The target was ferrochelatase from Ahtivirus sagseatwo.

Target sequence: MTYAISGYDFLPSLLDEREVSYLGAILNKEFESRTAAWDEGRGMTKMIYKPPCAEVYYHRVQYFLNSYLRTDLLETYWFCTRYYNKSFMAAHTDRNACEVSVSLNITQDQPWELQLLDRFGAKQKFETLPGDAVLYSGIDLEHWRTPYQGEQYTQLFFHYVRSTGPYNREQGDEGPADYGV

Starting nanobody, numbered sequentially along the chain: QVQLVESGGGLVQPGGSLRLSCAASGFDFDVTVMGWFRQDPGKEREFVAALVTLGDSTAYADSVKGRFTISRDNAKNTLYLQMNNPKPEDTAVYYCARPGYQYSVYSVESYGYWGQGTQVTVSS

Predicted complex (target, then binder):
């Protein structure tokens, strides 16, 4: 497994075209009621904490990952971000509650690479399509995105911890306080 | 491994100027956030300024706005703090820093890598 060795894996079509199109349509309506906020580390974004429409996929992906990684995962949280023209993601690693993370493309009008530094110090770039995802160890791997050249990009994040790992006490973590409650 | 080394501190008169430097290595300077913090003895570190390289944006504490300028030289992997019109209240140890795992450019807790600090003394 690439994940066990390098800390990441590419998951093509984690959601199929119908699923991602349906989810995108619901999220488009949900984001209409949200106010965009400026953040120096990401630029202009909108955020939805644990959107209900994604809950079934959060659990389905958890069960898939239990088999794929041969370990039992515990839930922490899921989260959805909408990015705009010139939005970015400065290089960082994640909180311990994000030990096992899935970054899932929902909608885009232009390609946008997720970049990360793998465990061997090599830069990796992932150009995804809606429904594709990157599985990564967010606490270990620095990751970033350069300024978006399109108008709108929607990304869904699923976070878990391993039941037998050092961060299993993070189970049920509610996410950062600034994730728009 | 991340290394941050500040230099350029010293004694400066009010109304003068001083430029601090931070030499950075062990990470991709072009994609990160860098910050300046300062600390009086016995007090917590406080935010001074931040530069977000990917967003090409800066943030400043209200107390230094209009007087201090954060900048960079990517060819030298160096962060700068230009201190114009310093006041006696700006006397402190100045640290450059880089985020660790959480992202708020204003919050000390977001920064996981710190330099050793450089003393700035503004005479009265």
């Amino acid at each position: 497994m690439t994940y066990a060795i390098s800390g990441y894996d590419f998951l093509p079509s984690l959601l199929d075209e119908r699923e991602v199109s349906y989810l995108g349509a619901i999220l488009n309506k949900e984001f209409e009621s949200r106010t965009a906020a400026w953040d120096e580390g990401r630029g202009m974004t909108k955020m939805i904490y644990k959107p209900p429409c994604a809950e079934v996929y959060y659990h389905r992906v958890q069960y898939f990952l239990n088999s794929y990684l041969r370990t039992d995962l515990l839930e922490t949280y899921w989260f959805c971000t909408r990015y705009y023209n010139k939005s970015f993601m400065a290089a960082h690693t994640d909180r311990n509650a994000c030990e096992v993370s899935v970054s899932l493309n929902i909608t885009q009008d232009q390609p946008w690479e997720l970049q990360l530094l793998d465990r061997f110090g090599a830069k990796q770039k992932f150009e995804t399509l809606p429904g594709d995802a990157v599985l990564y160890s967010g606490i270990d791997l620095e990751h970033w995105r350069t300024p978006y050249q399109g108008e709108q990009y929607t990304q869904l994040f699923f976070h878990y911890v391993r039941s037998t790992g050092p961060y299993n006490r993070e189970q049920g973590d509610e996410g950062p306080a600034d994730y728009g409650v | 491994q991340v290394q941050l080394v500040e230099s350029g501190g010293g004694l400066v008169q009010p109304g003068g100027s001083l430029r601090l430097s931070c030499a950075a290595s062990g990470f991709d300077f072009d994609v990160t956030v860098m910050g300046w913090f300062r600390q009086d003895p016995g007090k917590e570190r406080e935010f001074v300024a931040a530069l977000v390289t990917l967003g090409d944006s800066t943030a400043y504490a209200d107390s230094v706005k209009g007087r201090f300028t954060i900048s960079r030289d990517n060819a030298k992997n160096t962060l700068y703090l230009q201190m114009n019109n310093p006041k006696p209240e700006d006397t402190a140890v100045y640290y450059c820093a880089r985020p660790g795992y959480q992202y708020s450019v204003y919050s000390v807790e977001s920064y996981g890598y710190w330099g050793q600090g450089t003393q700035v003394t503004v005479s009265s």

All structures and binding outcomes reported here were predicted from models of the interface, and none was measured.

Trial 1 tested R98A in CDR3, which was a predicted regression from the starting design, the initial reference. Binder Arg98 had formed a salt bridge with target Glu142. Alanine has neither the charge nor the reach for that interaction, and the variant could not be placed reliably on the target. The ion pair therefore appeared to help anchor the binder, and Arg98 was retained.

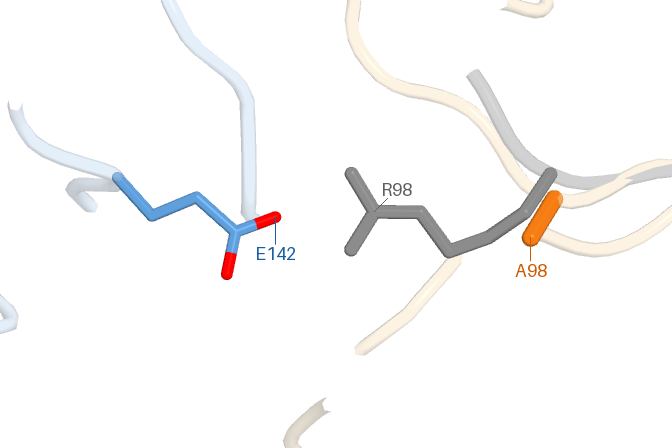
R98A, overlaid on the earlier design's pose near target Glu142, with the old side chain in gray, the new one in orange and target residues in blue. Throughout, dashed lines are the polar contacts of just the one model drawn; the description keeps to bonds found in a majority of the models.

Trial 2 made the CDR3 substitution G100S, which, per the model, probably impaired recognition of the target. Binder Gly100 had used its backbone to hydrogen-bond with target Thr93, including a pairing of the two main chains. No dependable binding mode was found with serine. Glycine permits close approach and unusual backbone angles, so even a small side chain may have disturbed this pairing. Gly100 was kept.

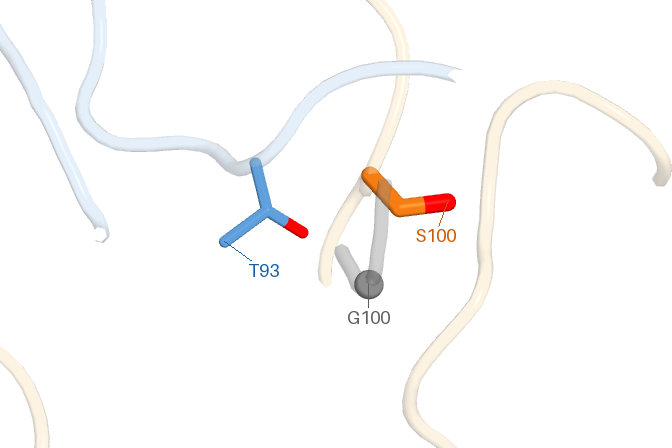
G100S beside target Thr93.

In trial 3, the CDR2 variant L54I was expected to bind more tightly than the reference. Binder Leu54 had rested against target Phe88, Trp144 and Thr146, a largely nonpolar patch. Isoleucine kept these contacts and added target Ala90. The two side chains are equal in size, but isoleucine branches closer to the backbone, and this shape probably fitted the patch better. The variant became the reference.

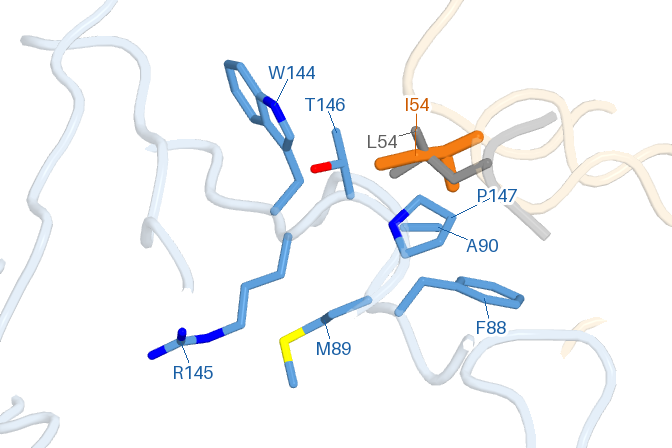
L54I among target Phe88, Ala90, Trp144, Thr146 and neighboring residues.

Trial 4 examined I54T at the same position, and its predicted binding was judged far worse than that of the reference. The contacts of binder Ile54 with target Phe88, Ala90, Trp144 and Thr146 gave way to an uncertain model of the complex. Threonine shares the branching of isoleucine but is shorter and carries a hydroxyl group. Taken with the leucine result, this suggested that the patch needed nonpolar bulk and that branching alone was insufficient. Ile54 was retained.

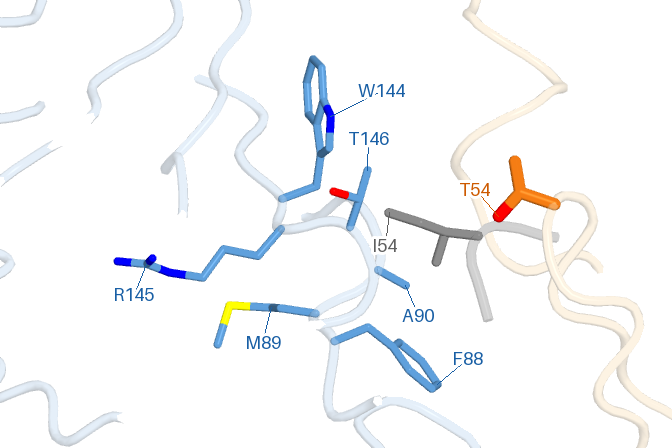
I54T, overlaid on the earlier design's pose near target Phe88, Ala90, Trp144 and Thr146.

Trial 5 introduced V33T/G55L into the reference and produced a large loss in predicted binding. Binder Val33, in CDR1, had only grazed target Ala90, and binder Gly55, in CDR2, had only grazed target Phe88. The variant had no well-defined placement. Threonine may have brought unwanted polarity next to the alanine, or leucine may have been too large for the space beside the phenylalanine. The effects could not be separated, and both substitutions were discarded.

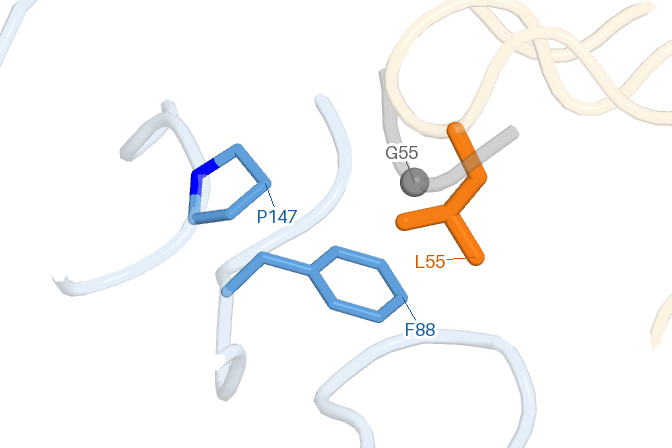
G55L near target Phe88 and Pro147.

Trial 6, V52L/R98A, was a large predicted regression from the reference. Binder Val52, in CDR2, had lain against target Glu40 and Phe88, while binder Arg98 had paired with target Glu142. The double variant yielded no trustworthy model of the complex. R98A had already been unfavorable alone, and the steeper decline here might mean that the longer leucine also crowded its site. V52L was not tested separately, however, and the reference had changed since trial 1. Neither substitution was kept.

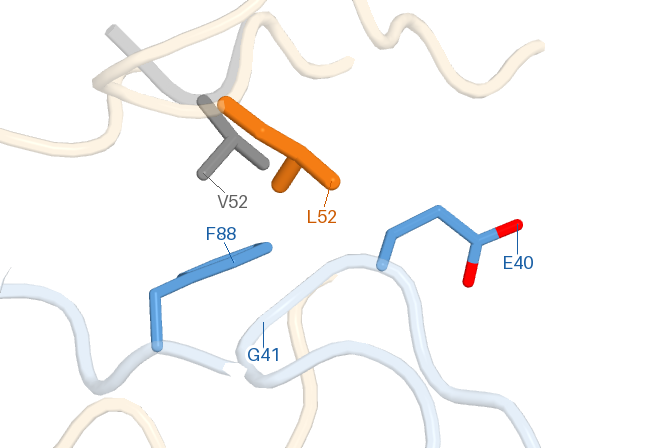
V52L, overlaid on the earlier design's pose near target Glu40, Gly41 and Phe88.

Trial 7 tested S57T in CDR2, which, according to the model, probably left recognition of the target about the same. Binder Ser57 had made marginal contact with target Glu40, and threonine brushed both Glu40 and Phe88. The substitution preserved the hydroxyl and added a methyl group, apparently too little to matter at the edge of the interface. The reference kept Ser57.

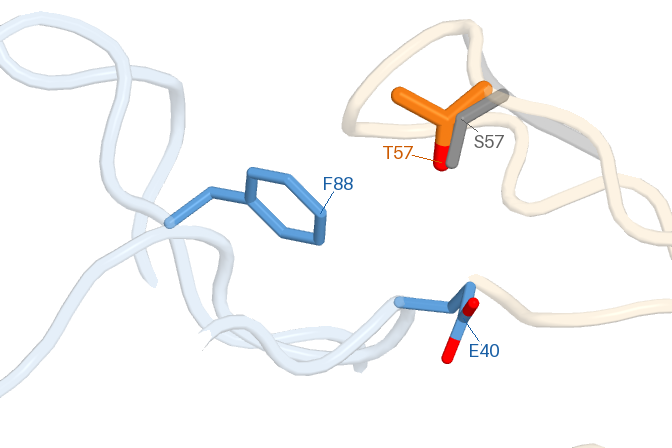
S57T near target Glu40 and Phe88.

In trial 8, the T58S/V105Q variant was expected to bind less tightly than the reference. Binder position 58, in CDR2, made no persistent contact with the target as either threonine or serine. In CDR3, binder Val105 had sat against target Glu40, whereas glutamine made only slight contact with it. Binder Tyr103 gained a contact with target Arg42, which evidently did not compensate. Replacing a compact nonpolar side chain with a flexible polar one plausibly loosened the fit, although an indirect effect of T58S was not excluded. Both were dropped.

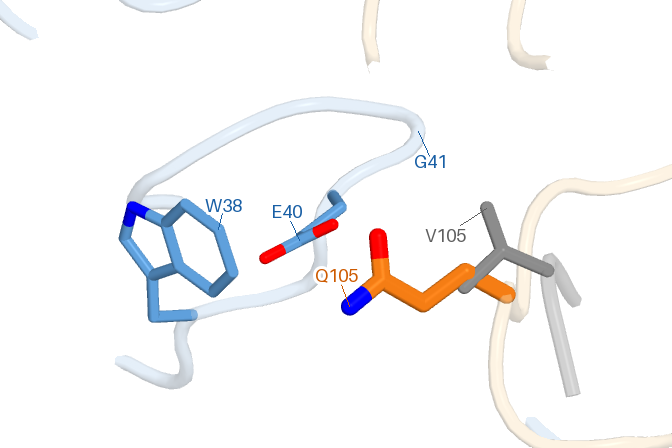
V105Q near target Trp38, Glu40 and Gly41.

Trial 9 examined V105W alone, and its binding was computed to be worse than that of the reference. Like valine, the binder's tryptophan lay against target Glu40, and it also reached Gly41 and formed a hydrogen bond to the Glu40 backbone. Elsewhere, binder Gly100 lost a backbone hydrogen bond to target Thr93. The large ring may have displaced CDR3, but the contacts did not clearly account for the decline. Val105 was retained, having fared better than either longer side chain.

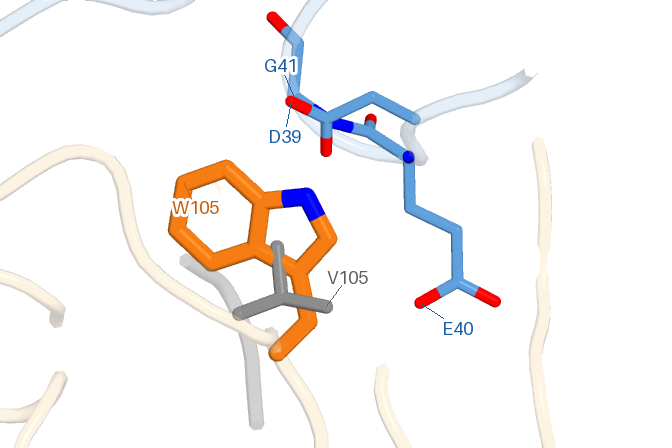
V105W near target Asp39, Glu40 and Gly41.

In trial 10, introducing V31T/Y106S caused a large drop in predicted binding. Binder Val31, in CDR1, had formed a main-chain hydrogen bond with target Ala91 and a nonpolar contact with Trp144. Binder Tyr106, in CDR3, had leaned on target Glu40 and hydrogen-bonded to it. The model could not settle on a position for the variant. Threonine put a hydroxyl where valine had met an aromatic ring, and serine was probably too short to reach the glutamate. Either could have been responsible, and neither was carried forward.

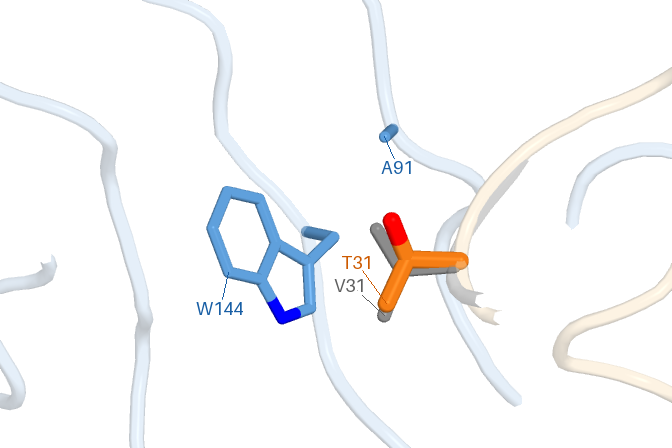
V31T near target Ala91 and Trp144.

Trial 11, Q102L/Y103G in CDR3, was a predicted improvement on the reference. Binder Gln102 had contacted target His92, and leucine kept that contact while extending to Gly41 and Arg42. Binder Tyr103 had touched target Gly41 and His92 in the starting design but had no stable contact in the reference, and glycine made none either. Leucine may have supplied a better nonpolar surface, while glycine may have given the loop room to settle. Their contributions were not separated, and the pair entered the reference together.

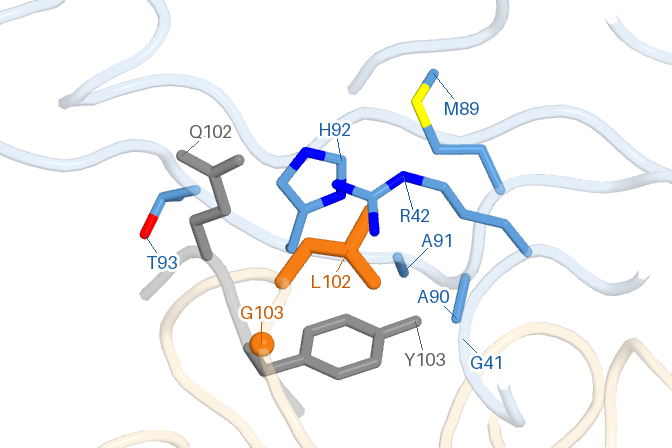
Q102L/Y103G near target Gly41, Arg42 and the segment from Met89 to Thr93.

Trial 12 made the CDR2 substitution G55D, which the model indicated would severely impair recognition of the target. Binder Gly55 had been in slight contact with target Phe88, and with aspartate no credible binding mode emerged. A carboxylate is costly to strip of water beside an aromatic ring, and the side chain may also have been too large. Limited space would be consistent with the leucine-containing variant in trial 5 as well. The substitution was rejected.

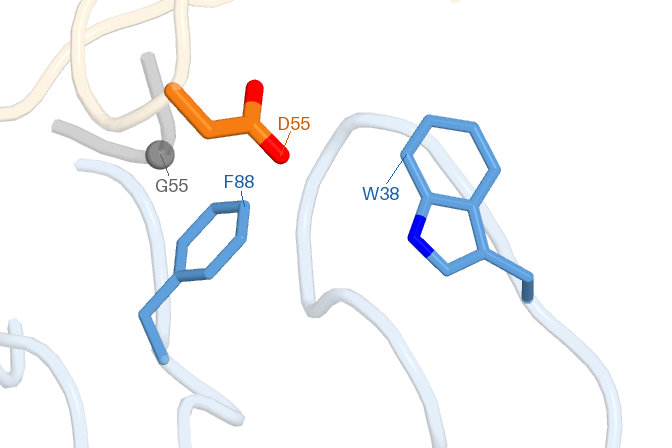
G55D near target Trp38 and Phe88.

In trial 13, the CDR3 variant Y106R/S110V was expected to bind more tightly than the reference. The hydrogen bond and packing between binder Tyr106 and target Glu40 were replaced by a salt bridge from arginine. Binder position 110 had no lasting target contact before or after. Charge pairing was the likeliest source of the gain, although S110V could have acted indirectly. Binder Leu102 lost its contact with target Gly41, and binder Gly100 lost a backbone hydrogen bond to target Thr93, as in trial 9, so that loss alone was not decisive. Both substitutions were carried forward.

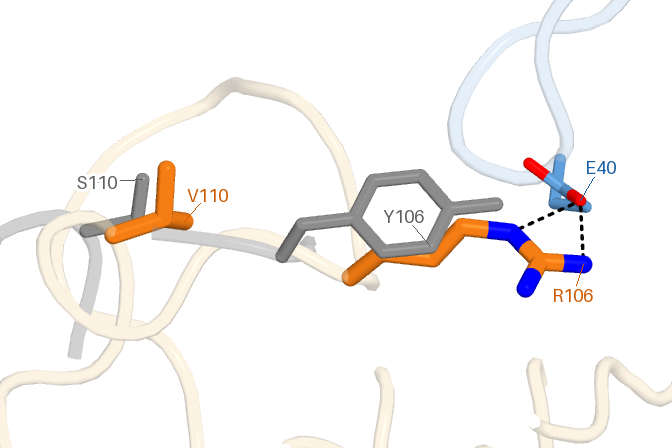
Y106R/S110V, shown with target Glu40.

Trial 14 examined S57K/Y101V, whose modelled binding was judged far worse than that of the reference. Binder Ser57 had been just within reach of target Glu40, and binder Tyr101, in CDR3, had rested against target Asp94 and Arg95. The variant's placement was unreliable, so there was no evidence that lysine paired with the glutamate. Valine may have removed useful aromatic surface, or the long, charged lysine may have been harder to accommodate than threonine had been. The cause was unresolved, and the reference was unchanged.

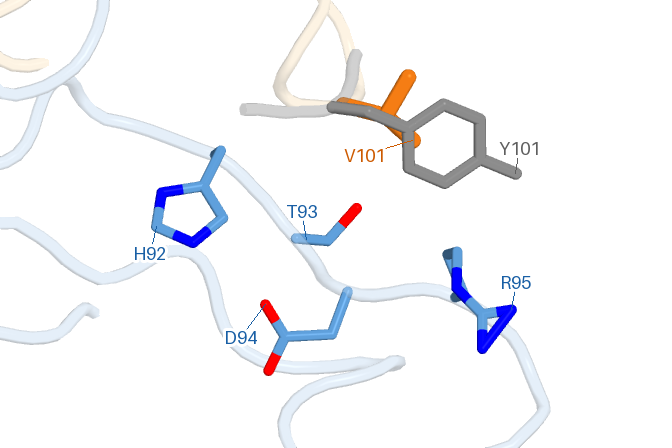
Y101V near target His92, Thr93, Asp94 and Arg95.

Trial 15 introduced G55A into the reference and produced a gain in predicted binding. Binder Gly55 had skimmed target Phe88 and Pro147, whereas alanine made firm contact with Phe88. Binder Val52 lost its contact with target Glu40. Considered alongside the aspartate and leucine variants, the result suggested a small nonpolar gap that a methyl group could fill without crowding. This variant became the reference.

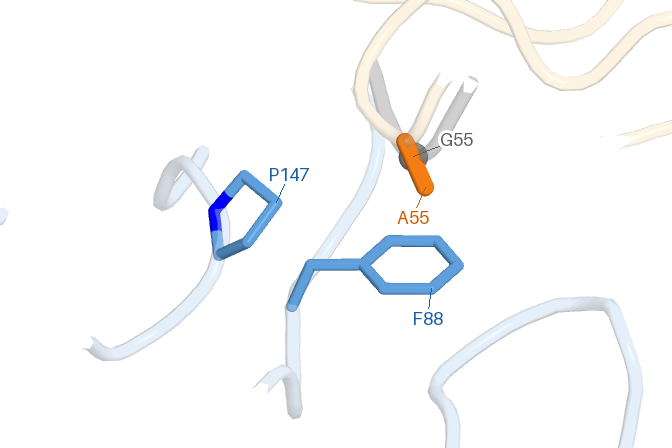
G55A near target Phe88 and Pro147.

Trial 16, P99L in CDR3, was a predicted improvement on the reference. Binder Pro99 had made no consistent contact with the target, while leucine lightly touched target Ala90, Ala91 and His92. Binder Tyr101 lost its contact with target Asp94. Such slight new contacts did not fully explain the gain, and removing the proline ring may also have relaxed the backbone between binder Arg98 and Gly100. The substitution was kept.

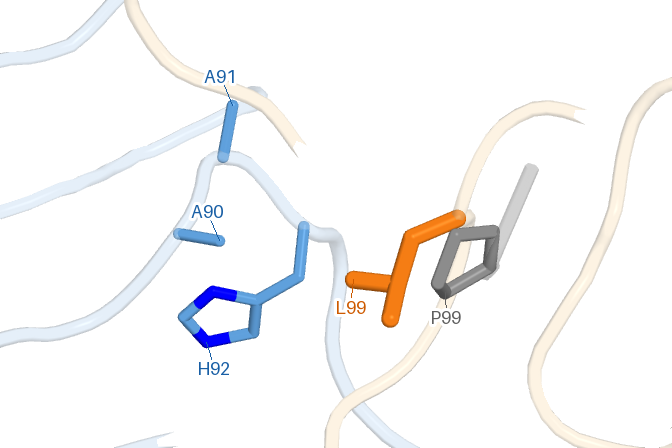
P99L near target Ala90, Ala91 and His92.

The best design overall carried L54I/G55A/P99L/Q102L/Y103G/Y106R/S110V. It was predicted to bind far better than the starting nanobody, and its interface was modelled with confidence.

Final sequence: QVQLVESGGGLVQPGGSLRLSCAASGFDFDVTVMGWFRQDPGKEREFVAALVTIADSTAYADSVKGRFTISRDNAKNTLYLQMNNPKPEDTAVYYCARLGYLGSVRSVEVYGYWGQGTQVTVSS

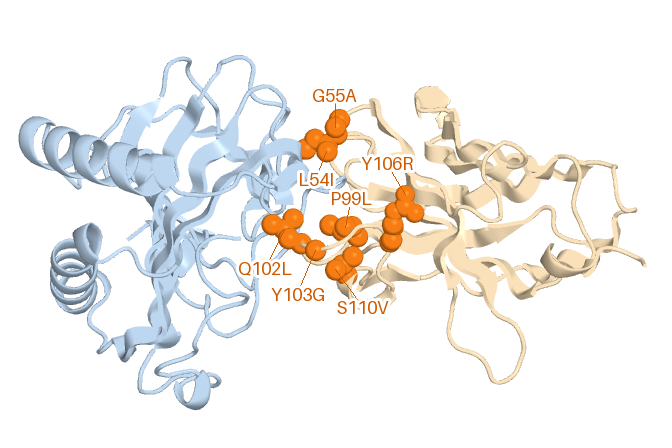
The final complex, with the target in pale blue, the binder in pale orange and the side chains that differ from the start as orange spheres.

Overall, the predictions favored a binder that combined closely fitted nonpolar contacts with complementary charges, mostly on the target's loops. The patch formed by target Phe88, Ala90, Trp144 and Thr146 was best served by isoleucine at binder position 54 and alanine at 55, with binder Val52 also against Phe88 and Val31 against Trp144. Binder Leu102 covered target Met89 and His92 in the final model, with leucine preferred to proline at nearby position 99. Main-chain hydrogen bonds joined binder Val31 to target Ala91 and binder Gly100 to target Thr93. Salt bridges linked binder Arg98 to target Glu142, binder Arg106 to target Glu40, and binder Asp28 to target Lys123. Of these, only Arg98 was tested by a single substitution, and Asp28 was never varied.

The predictions disfavored removing the charge at binder position 98, replacing Gly100 with serine, placing a small polar residue at 54 or an acidic one at 55, and enlarging the compact Val105 beside target Glu40. Evidence against leucine at 55, glutamine at 105 and the changes at 31, 33, 52 and 101 was less direct, because it came only from paired substitutions.